The starting design was a helical minibinder of 67 residues, modelled against ribosomal protein L39E from Negativicoccus succinicivorans.

Target sequence: MAGNRDLIDGVSAALYNAFGVPVYTDFQRQNAIFPCFFIERITHGEEQELDRRYWRTNHFDIHYFATRDGVDIDTLELTDIADTMTLVLEYIDVGGALVRGERMEWRETDGVLHFYISYDFHIMRPREKVENMQTLDAKGRVNDGNKEN

Starting design: SEKRRRILRNVMAQLRGPAVMMAEELFGPGSPTVRSIEESDEGLLAFMREHMPEQYRLLRKHMRRAA

Here is the predicted structure of the unmutated complex.
Amino acid sequence: MAGNRDLIDGVSAALYNAFGVPVYTDFQRQNAIFPCFFIERITHGEEQELDRRYWRTNHFDIHYFATRDGVDIDTLELTDIADTMTLVLEYIDVGGALVRGERMEWRETDGVLHFYISYDFHIMRPREKVENMQTLDAKGRVNDGNKEN
Amino acid sequence: SEKRRRILRNVMAQLRGPAVMMAEELFGPGSPTVRSIEESDEGLLAFMREHMPEQYRLLRKHMRRAA
């Protein structure tokens, strides 16, 4: 079952594996090592669809900082960074499930690349104590193979 | 450049996981397609061209830049 921490871990892993730079979820500029990423979740939503099925929405603003103070920025480098982010973030492993990112766009503001992406997926909340939920397919919908009562 | 080639290798390694997961869903664990992805970059690229065409196009762009 893909949880919120699993989602952030999946995004962080994809970025770190591709770029090899620090990826922060708790960012303090004075203590950070540059270049780096900062993952900010802008919004989180959850809506009941039917019974125990819920739709989760997650919108991220992923910051890329080439330098500490945002000066001496190579704009073409930021474009290359954004293209690579698009490539590695569209499909990620979140807690053992494949999750697709959507509505990707980016812009540069004051020397910082802002990469926006949404990860939306279904979850099933347990009705009662269940000994083991071995698998959950978070690819858009929960499969019939998951336990349902 | 050498930096671009290193990033390309890292990107390929990162893409292999999701590609295997998708191939397992489509063709089953241990299928020839899954093994092909796991065993070679050629297998990964062939799978992406067929099943992940937008990512394949972007990956080819990176490959050209790294050449």
């Amino acid at each position: 079952m893909a949880g919120n921490r699993d989602l952030i871990d999946g995004v962080s892993a994809a970025l770190y594996n591709a770029f090899g730079v620090p990826v922060y979820t708790d960012f303090q500029r004075q203590n950070a090592i540059f270049p780096c990423f900062f993952i900010e979740r802008i919004t989180h939503g959850e809506e009941q669809e039917l019974d125990r099925r819920y739709w989760r929405t997650n919108h991220f603003d992923i910051h890329y900082f080439a330098t500490r103070d945002g000066v001496d920025i190579d704009t073409l480098e930021l474009t290359d960074i954004a293209d690579t982010m698009t490539l590695v973030l569209e499909y990620i492993d979140v807690g053992g499930a494949l999750v697709r990112g959507e509505r990707m766009e980016w812009r540069e503001t004051d020397g910082v690349l802002h990469f926006y992406i949404s990860y939306d997926f279904h979850i099933m909340r347990p009705r009662e104590k269940v000994e083991n939920m071995q698998t959950l397919d978070a690819k858009g919908r929960v499969n019939d193979g998951n336990k349902e009562n | 450049s050498e930096k671009r080639r290193r990033i390309l290798r890292n990107v390929m390694a990162q893409l292999r996981g999701p590609a295997v997961m998708m191939a397992e869903e489509l063709f089953g664990p241990g299928s020839p397609t899954v093994r092909s992805i796991e065993e070679s970059d050629e297998g990964l690229l062939a799978f992406m061209r067929e099943h992940m065409p937008e990512q394949y196009r972007l990956l080819r762009k990176h490959m050209r830049r790294a050449a």

All structures and binding effects here were predicted, and experiments might show otherwise.

The binder rested on the target through helices 1 and 4. Helix 1 ran from a salt bridge with target Asp80, past target Ala18, Leu87 and Val88, to the strands carrying target Tyr91 and Leu98. Helix 4 also covered target Leu87 and formed salt bridges with target Asp80 and Asp83.

Each candidate added one mutation to the reference, the best design so far, and was compared with it. Only mutations that made a new reference were carried forward.

## Candidate 1: position 59

The mutant with valine in place of Leu59 looked like a step backward in the prediction. Leu59, on helix 4, had rested against target Leu87. The shorter valine may have fallen short of it, but no reliable pose emerged to show this.

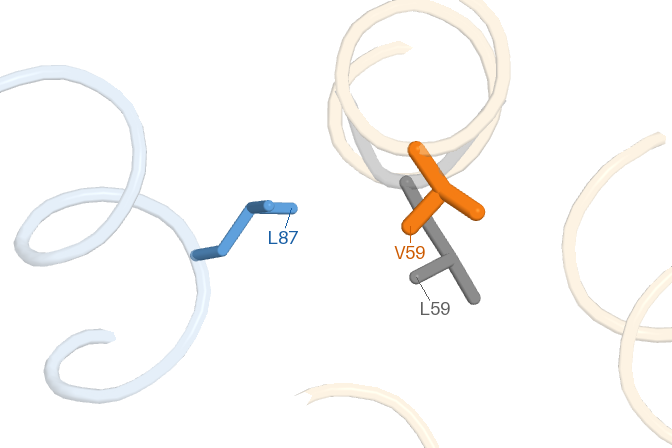
Valine (orange) in place of Leu59 (gray), with target Leu87 (blue). Throughout, dashed lines are the polar contacts of just the one model drawn; only those that persist from model to model count as bonds in the text.

## Candidate 2: position 10

With glutamine in place of Asn10, predicted affinity decreased. Asn10, on helix 1, had lain against target Ala18. The mutant could not be placed with confidence, so a poor fit of the longer amide was only a possible explanation.

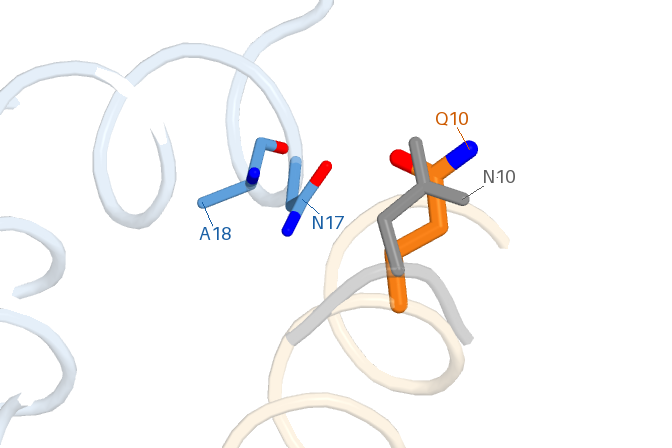
Glutamine in place of Asn10, with target Asn17 and Ala18.

## Candidate 3: position 18

Bearing leucine in place of Pro18, the binder was predicted to bind about as strongly as before. Proline, on helix 1, had touched target Tyr91; leucine also reached target Ile92 and Leu98. Elsewhere, polar contacts shifted: binder Lys3 paired with target Glu77, while binder Gln14 let go of target Asn17. The wider contact brought no clear net gain.

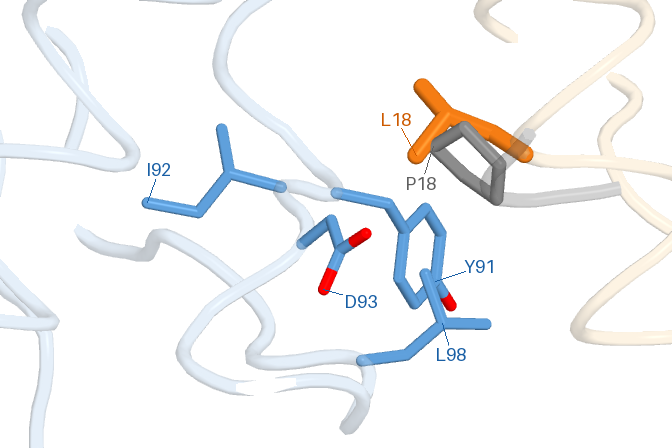
Leucine in place of Pro18, with target Tyr91, Ile92, Asp93 and Leu98.

## Candidate 4: position 15

For serine in place of Leu15, the computed binding outlook was negative. Leu15 had been part of helix 1's cover over target Leu87. A small polar side chain probably made a poor partner for that leucine, although the mutant's pose was too uncertain to interpret.

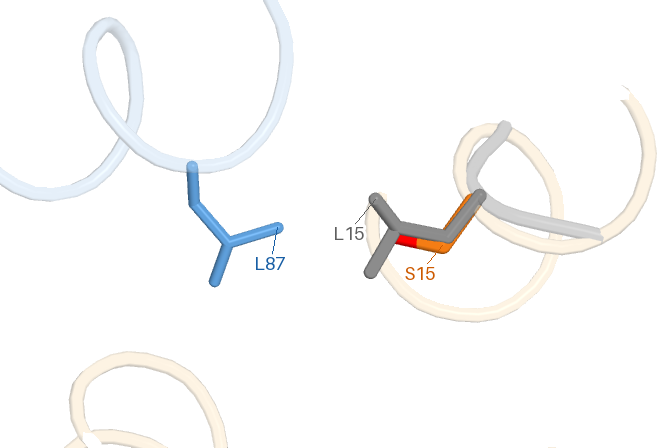
Serine in place of Leu15, with target Leu87.

## Candidate 5: position 21

With glutamine in place of Met21, binding was expected to be reduced. Methionine had stretched from helix 1 across target Asp93, Gly96, Ala97 and Leu98, whereas glutamine only grazed Gly96 and Leu98. Binder Met22 also lost target Leu98. This patch seemed to prefer a long nonpolar chain.

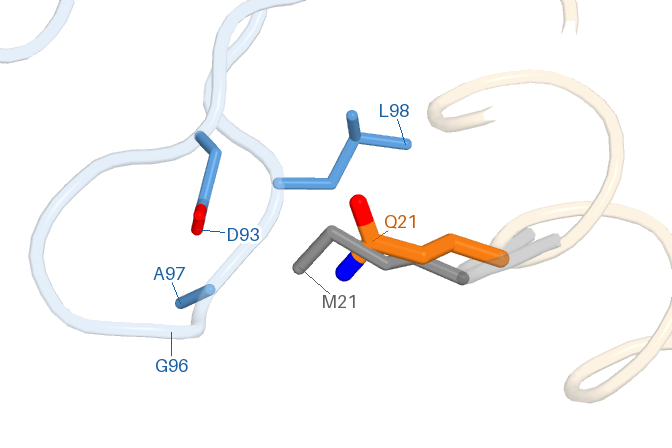
Glutamine in place of Met21, with target Asp93, Gly96, Ala97 and Leu98.

## Candidate 6: position 21

Isoleucine in place of Met21 compromised the modelled affinity. It kept contact with target Asp93 and Leu98 but missed Gly96 and Ala97. Being nonpolar was apparently not enough, and methionine's reach and flexibility probably mattered too.

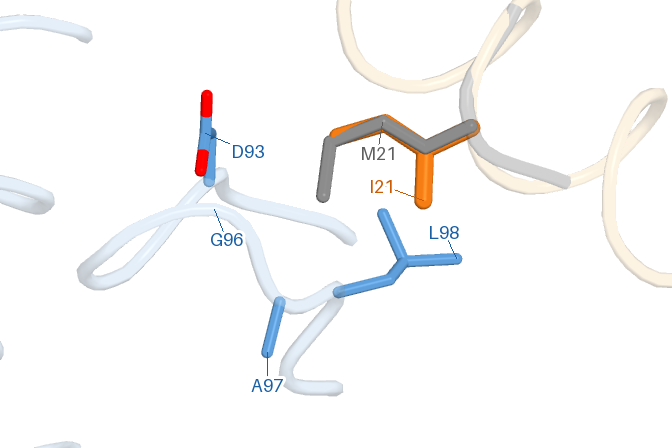
Isoleucine in place of Met21, with target Asp93, Gly96, Ala97 and Leu98.

## Candidate 7: position 14

The mutant with isoleucine in place of Gln14 looked like an improvement in the prediction, and became the reference. Glutamine, on helix 1, had touched target Ala14, Asn17 and Val88, with a hydrogen bond to Asn17. Isoleucine gave up that bond and settled against target Asn17, Ala18 and Val88, a largely nonpolar surface that plausibly suited it better. New hydrogen bonds, from binder Asn10 to the target backbone and from binder Gln55 to target Glu90, may have helped.

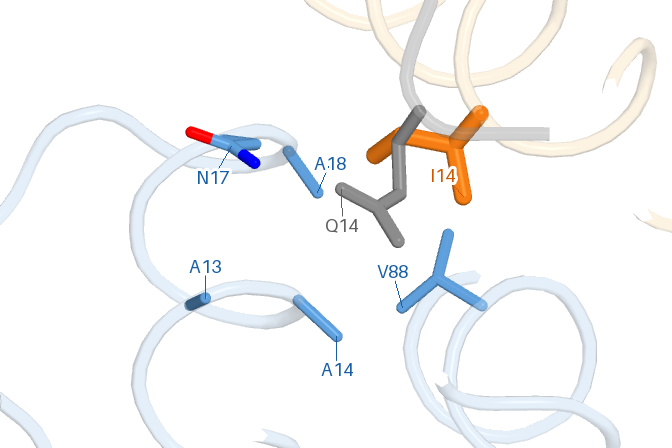
Isoleucine in place of Gln14, with target Ala13, Ala14, Asn17, Ala18 and Val88.

## Candidate 8: position 55

With asparagine in place of Gln55, predicted affinity was maintained. At this helix 4 position, both amides touched target Leu87 and hydrogen-bonded to target Glu90, so the shorter one appeared to do the same job.

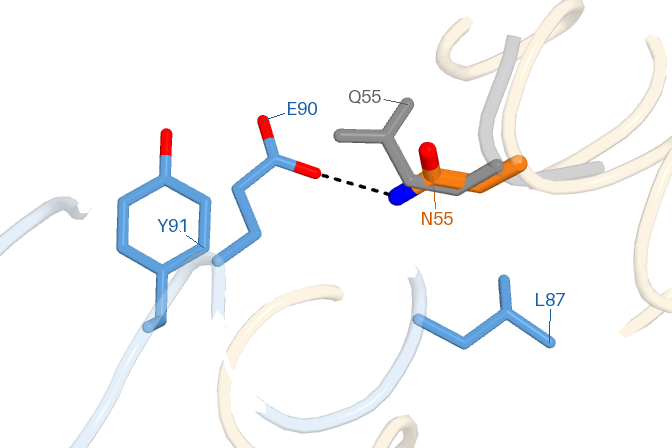
Asparagine in place of Gln55, with target Leu87, Glu90 and Tyr91.

## Candidate 9: position 59

Bearing tyrosine in place of Leu59, the binder was predicted to bind far less strongly. No dependable pose showed what became of the contact with target Leu87. Since both a smaller and a larger side chain had fared worse, the site probably required something close to leucine's shape.

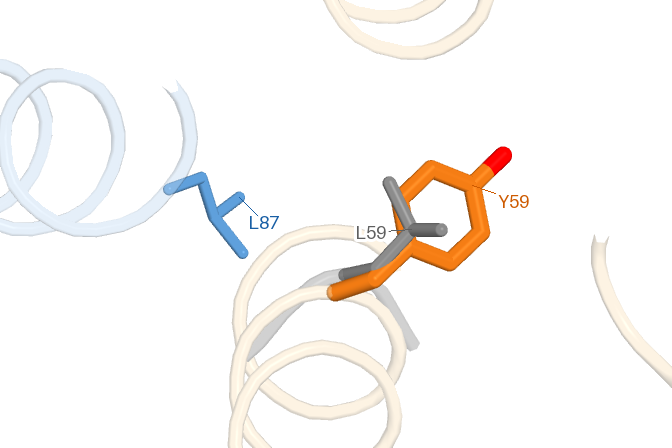
Tyrosine in place of Leu59, with target Leu87.

## Candidate 10: position 18

For isoleucine in place of Pro18, the computed outlook was positive, and this candidate became the reference. Proline had by now been touching target Tyr91 and Leu98, and isoleucine added Ile92. Binder Met21 regained target Asp93 and Ala97, though binder Leu59 lost target Leu87. Leucine at position 18 had reached the same strand residues without benefit, so isoleucine's branching, or the presence of binder Ile14, may have made the difference.

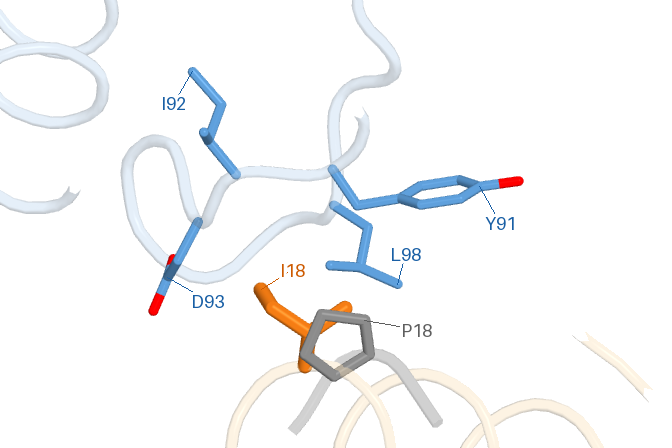
Isoleucine in place of Pro18, with target Tyr91, Ile92, Asp93 and Leu98.

## Candidate 11: position 52

With alanine in place of Met52, binding was expected to hold steady. This loop methionine had only brushed target Tyr91 in the reference, so there was probably little to lose. Alanine made no lasting contact, while binder Leu59 returned to target Leu87.

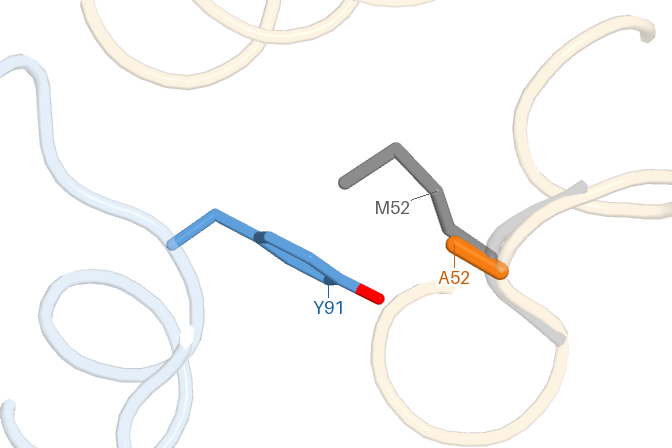
Alanine in place of Met52, with target Tyr91.

## Candidate 12: position 14

Alanine in place of Ile14 lowered the modelled affinity. The packing against target Asn17, Ala18 and Val88 disappeared, and the methyl group found no steady partner. The position seemed to need enough nonpolar bulk to span the gap between the target's helices.

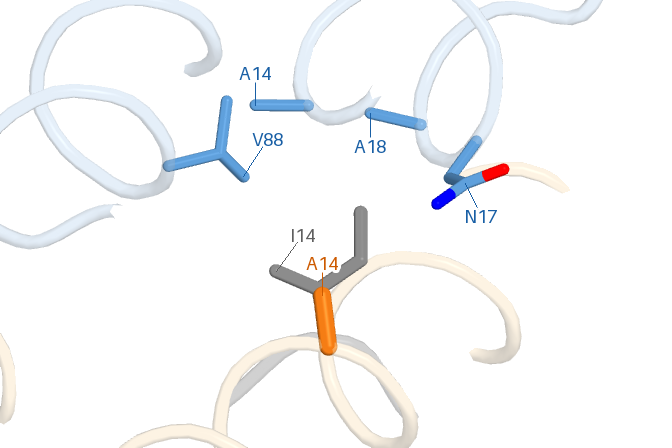
Alanine in place of binder Ile14, with target Ala14, Asn17, Ala18 and Val88.

## Candidate 13: position 55

The mutant with leucine in place of Gln55 looked like a step forward in the prediction, and became the reference. Glutamine had touched target Leu87 and hydrogen-bonded to target Glu90. Leucine lost the bond but lay against target Thr86, Leu87, Glu90 and Tyr91, and binder Met52 closed onto that tyrosine. Broader packing apparently outweighed a hydrogen bond for which water could compete.

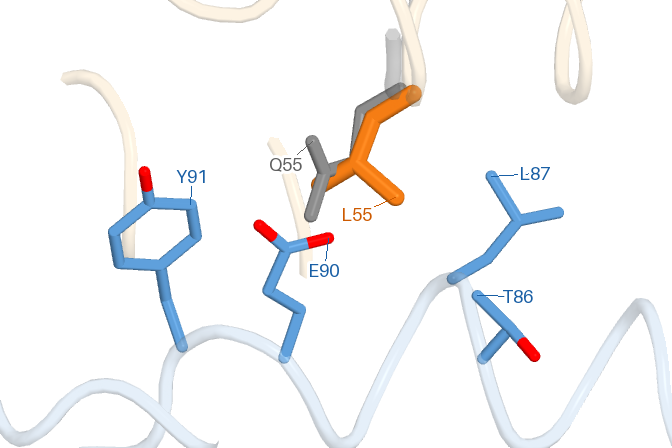
Leucine in place of Gln55, with target Thr86, Leu87, Glu90 and Tyr91.

## Candidate 14: position 4

With leucine in place of Arg4, predicted affinity stayed about level. The salt bridge from helix 1 to target Asp80 vanished, and leucine formed nothing stable instead. That ion pair, at one end of the interface, probably contributed little.

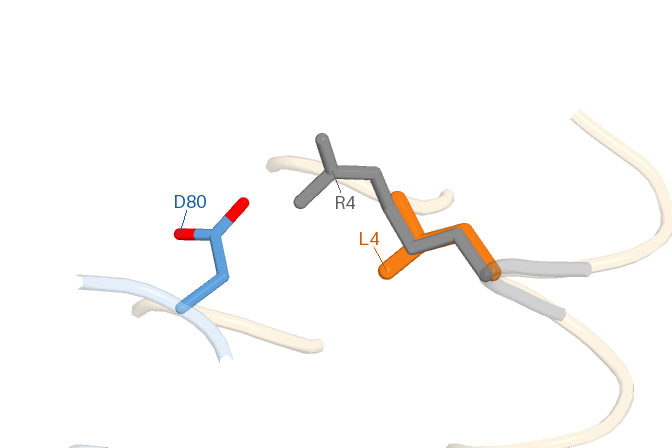
Leucine in place of Arg4, with target Asp80.

## Candidate 15: position 58

Bearing tyrosine in place of Leu58, the binder was predicted to bind less strongly. Tyrosine, on helix 4, kept leucine's contacts with target Asp83, Thr86 and Leu87 and added a hydrogen bond to Asp83. However, binder Leu15, Leu55 and Lys61 lost target Leu87, Thr86 and Asp83, respectively. The bulky ring may have fitted awkwardly.

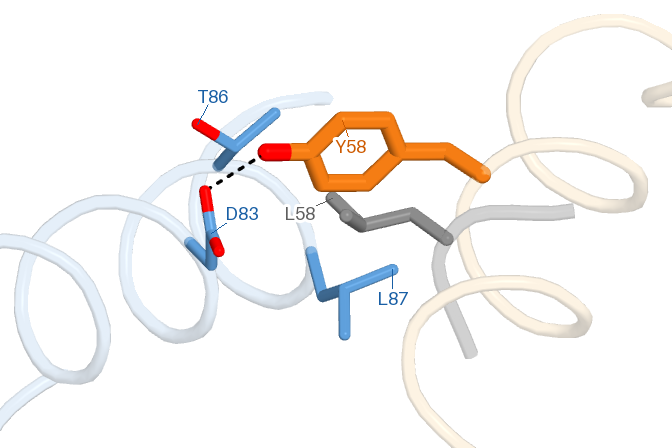
Tyrosine in place of Leu58, with target Asp83, Thr86 and Leu87.

## Candidate 16: position 58

For isoleucine in place of Leu58, the computed outlook was neutral. Both isomers lay against target Asp83, Thr86 and Leu87, which suggested that the site tolerated a change in branching.

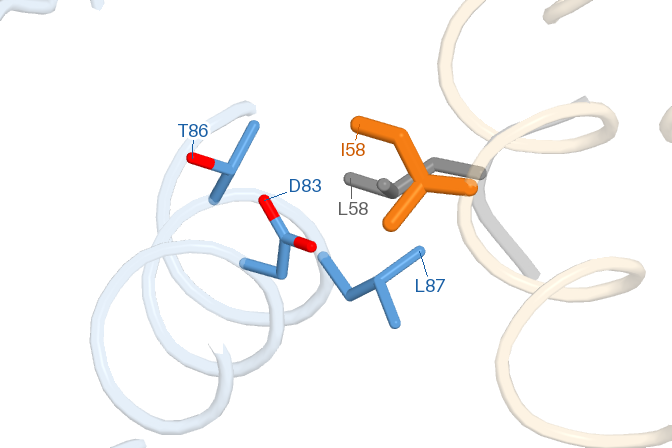
Isoleucine in place of Leu58, with target Asp83, Thr86 and Leu87.

## Candidate 17: position 58

With lysine in place of Leu58, binding was expected to be maintained. Lysine traded leucine's packing for a salt bridge to target Glu90. The same neighboring contacts were lost as with tyrosine, so those losses alone could not explain tyrosine's result. Here the new ion pair may have compensated, along with a contact between binder Ile7 and target Phe19.

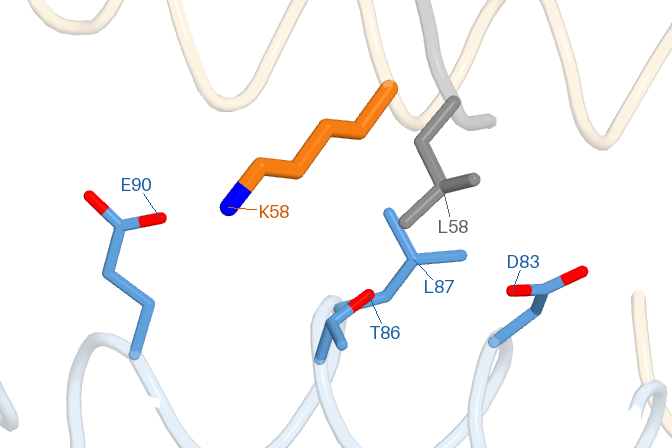
Lysine in place of Leu58, with target Asp83, Thr86, Leu87 and Glu90.

## Candidate 18: position 65

Histidine in place of Arg65 conserved the modelled affinity. Arginine, near the end of helix 4, had paired with target Asp80, whereas histidine had no persistent partner. Once again, an individual salt bridge to this aspartate seemed dispensable.

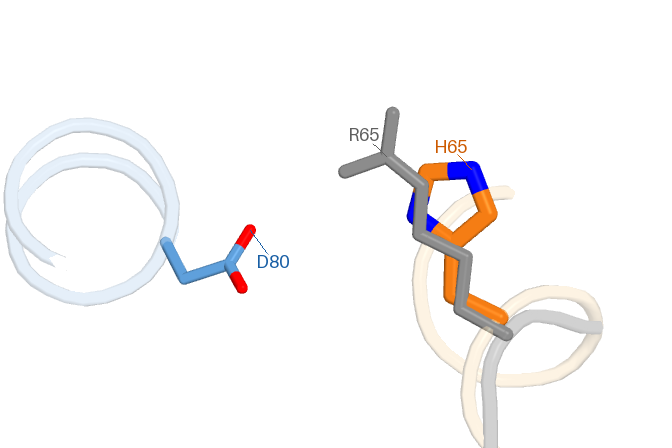
Histidine in place of Arg65, with target Asp80.

## Candidate 19: position 55

The mutant with tyrosine in place of Leu55 looked like a large step backward in the prediction. Tyrosine still touched target Thr86, Leu87 and Glu90 and hydrogen-bonded to Glu90, but it lost target Tyr91, and binder Ile18 lost target Ile92. The ring may have been too large for the site, though these contact changes hardly explained the size of the drop.

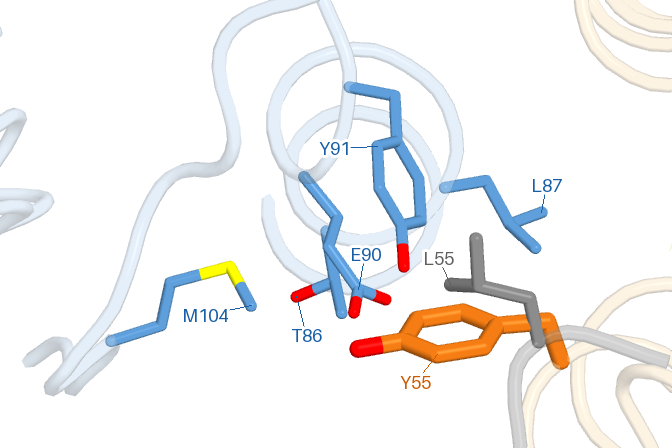
Tyrosine in place of Leu55, with target Thr86, Leu87, Glu90, Tyr91 and Met104.

## What the predictions favored

The best design was candidate 13, with isoleucine in place of both Gln14 and Pro18 and leucine in place of Gln55. It was predicted to be far better than the starting design.

Final design: SEKRRRILRNVMAILRGIAVMMAEELFGPGSPTVRSIEESDEGLLAFMREHMPELYRLLRKHMRRAA

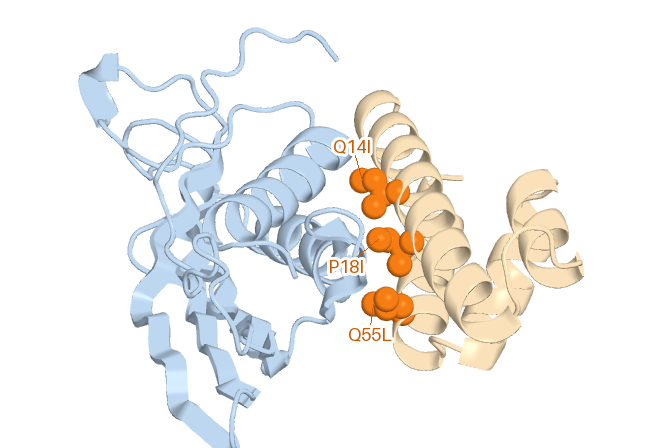
The final complex, with the target pale blue, the binder pale orange, and binder Ile14, Ile18 and Leu55 as orange spheres.

The predictions favored well-fitted aliphatic side chains over the target surface running from Ala18 and Val88 through Leu87 to Tyr91 and Leu98. On binder helix 1, that meant isoleucine at 14 and 18, leucine at 15 and a long, flexible methionine at 21, with asparagine preferred to glutamine at 10. On helix 4, it meant leucine at 55 and 59. Binder position 58 accepted leucine, isoleucine or lysine, and Arg4, Met52 and Arg65 could each be replaced singly at little predicted cost.

The changes to avoid were smaller or more polar side chains at binder positions 14, 15 and 21, valine at 59, and tyrosine at 55, 58 or 59. Against this target, the fit of the nonpolar core appeared to count for more than an added hydrogen bond.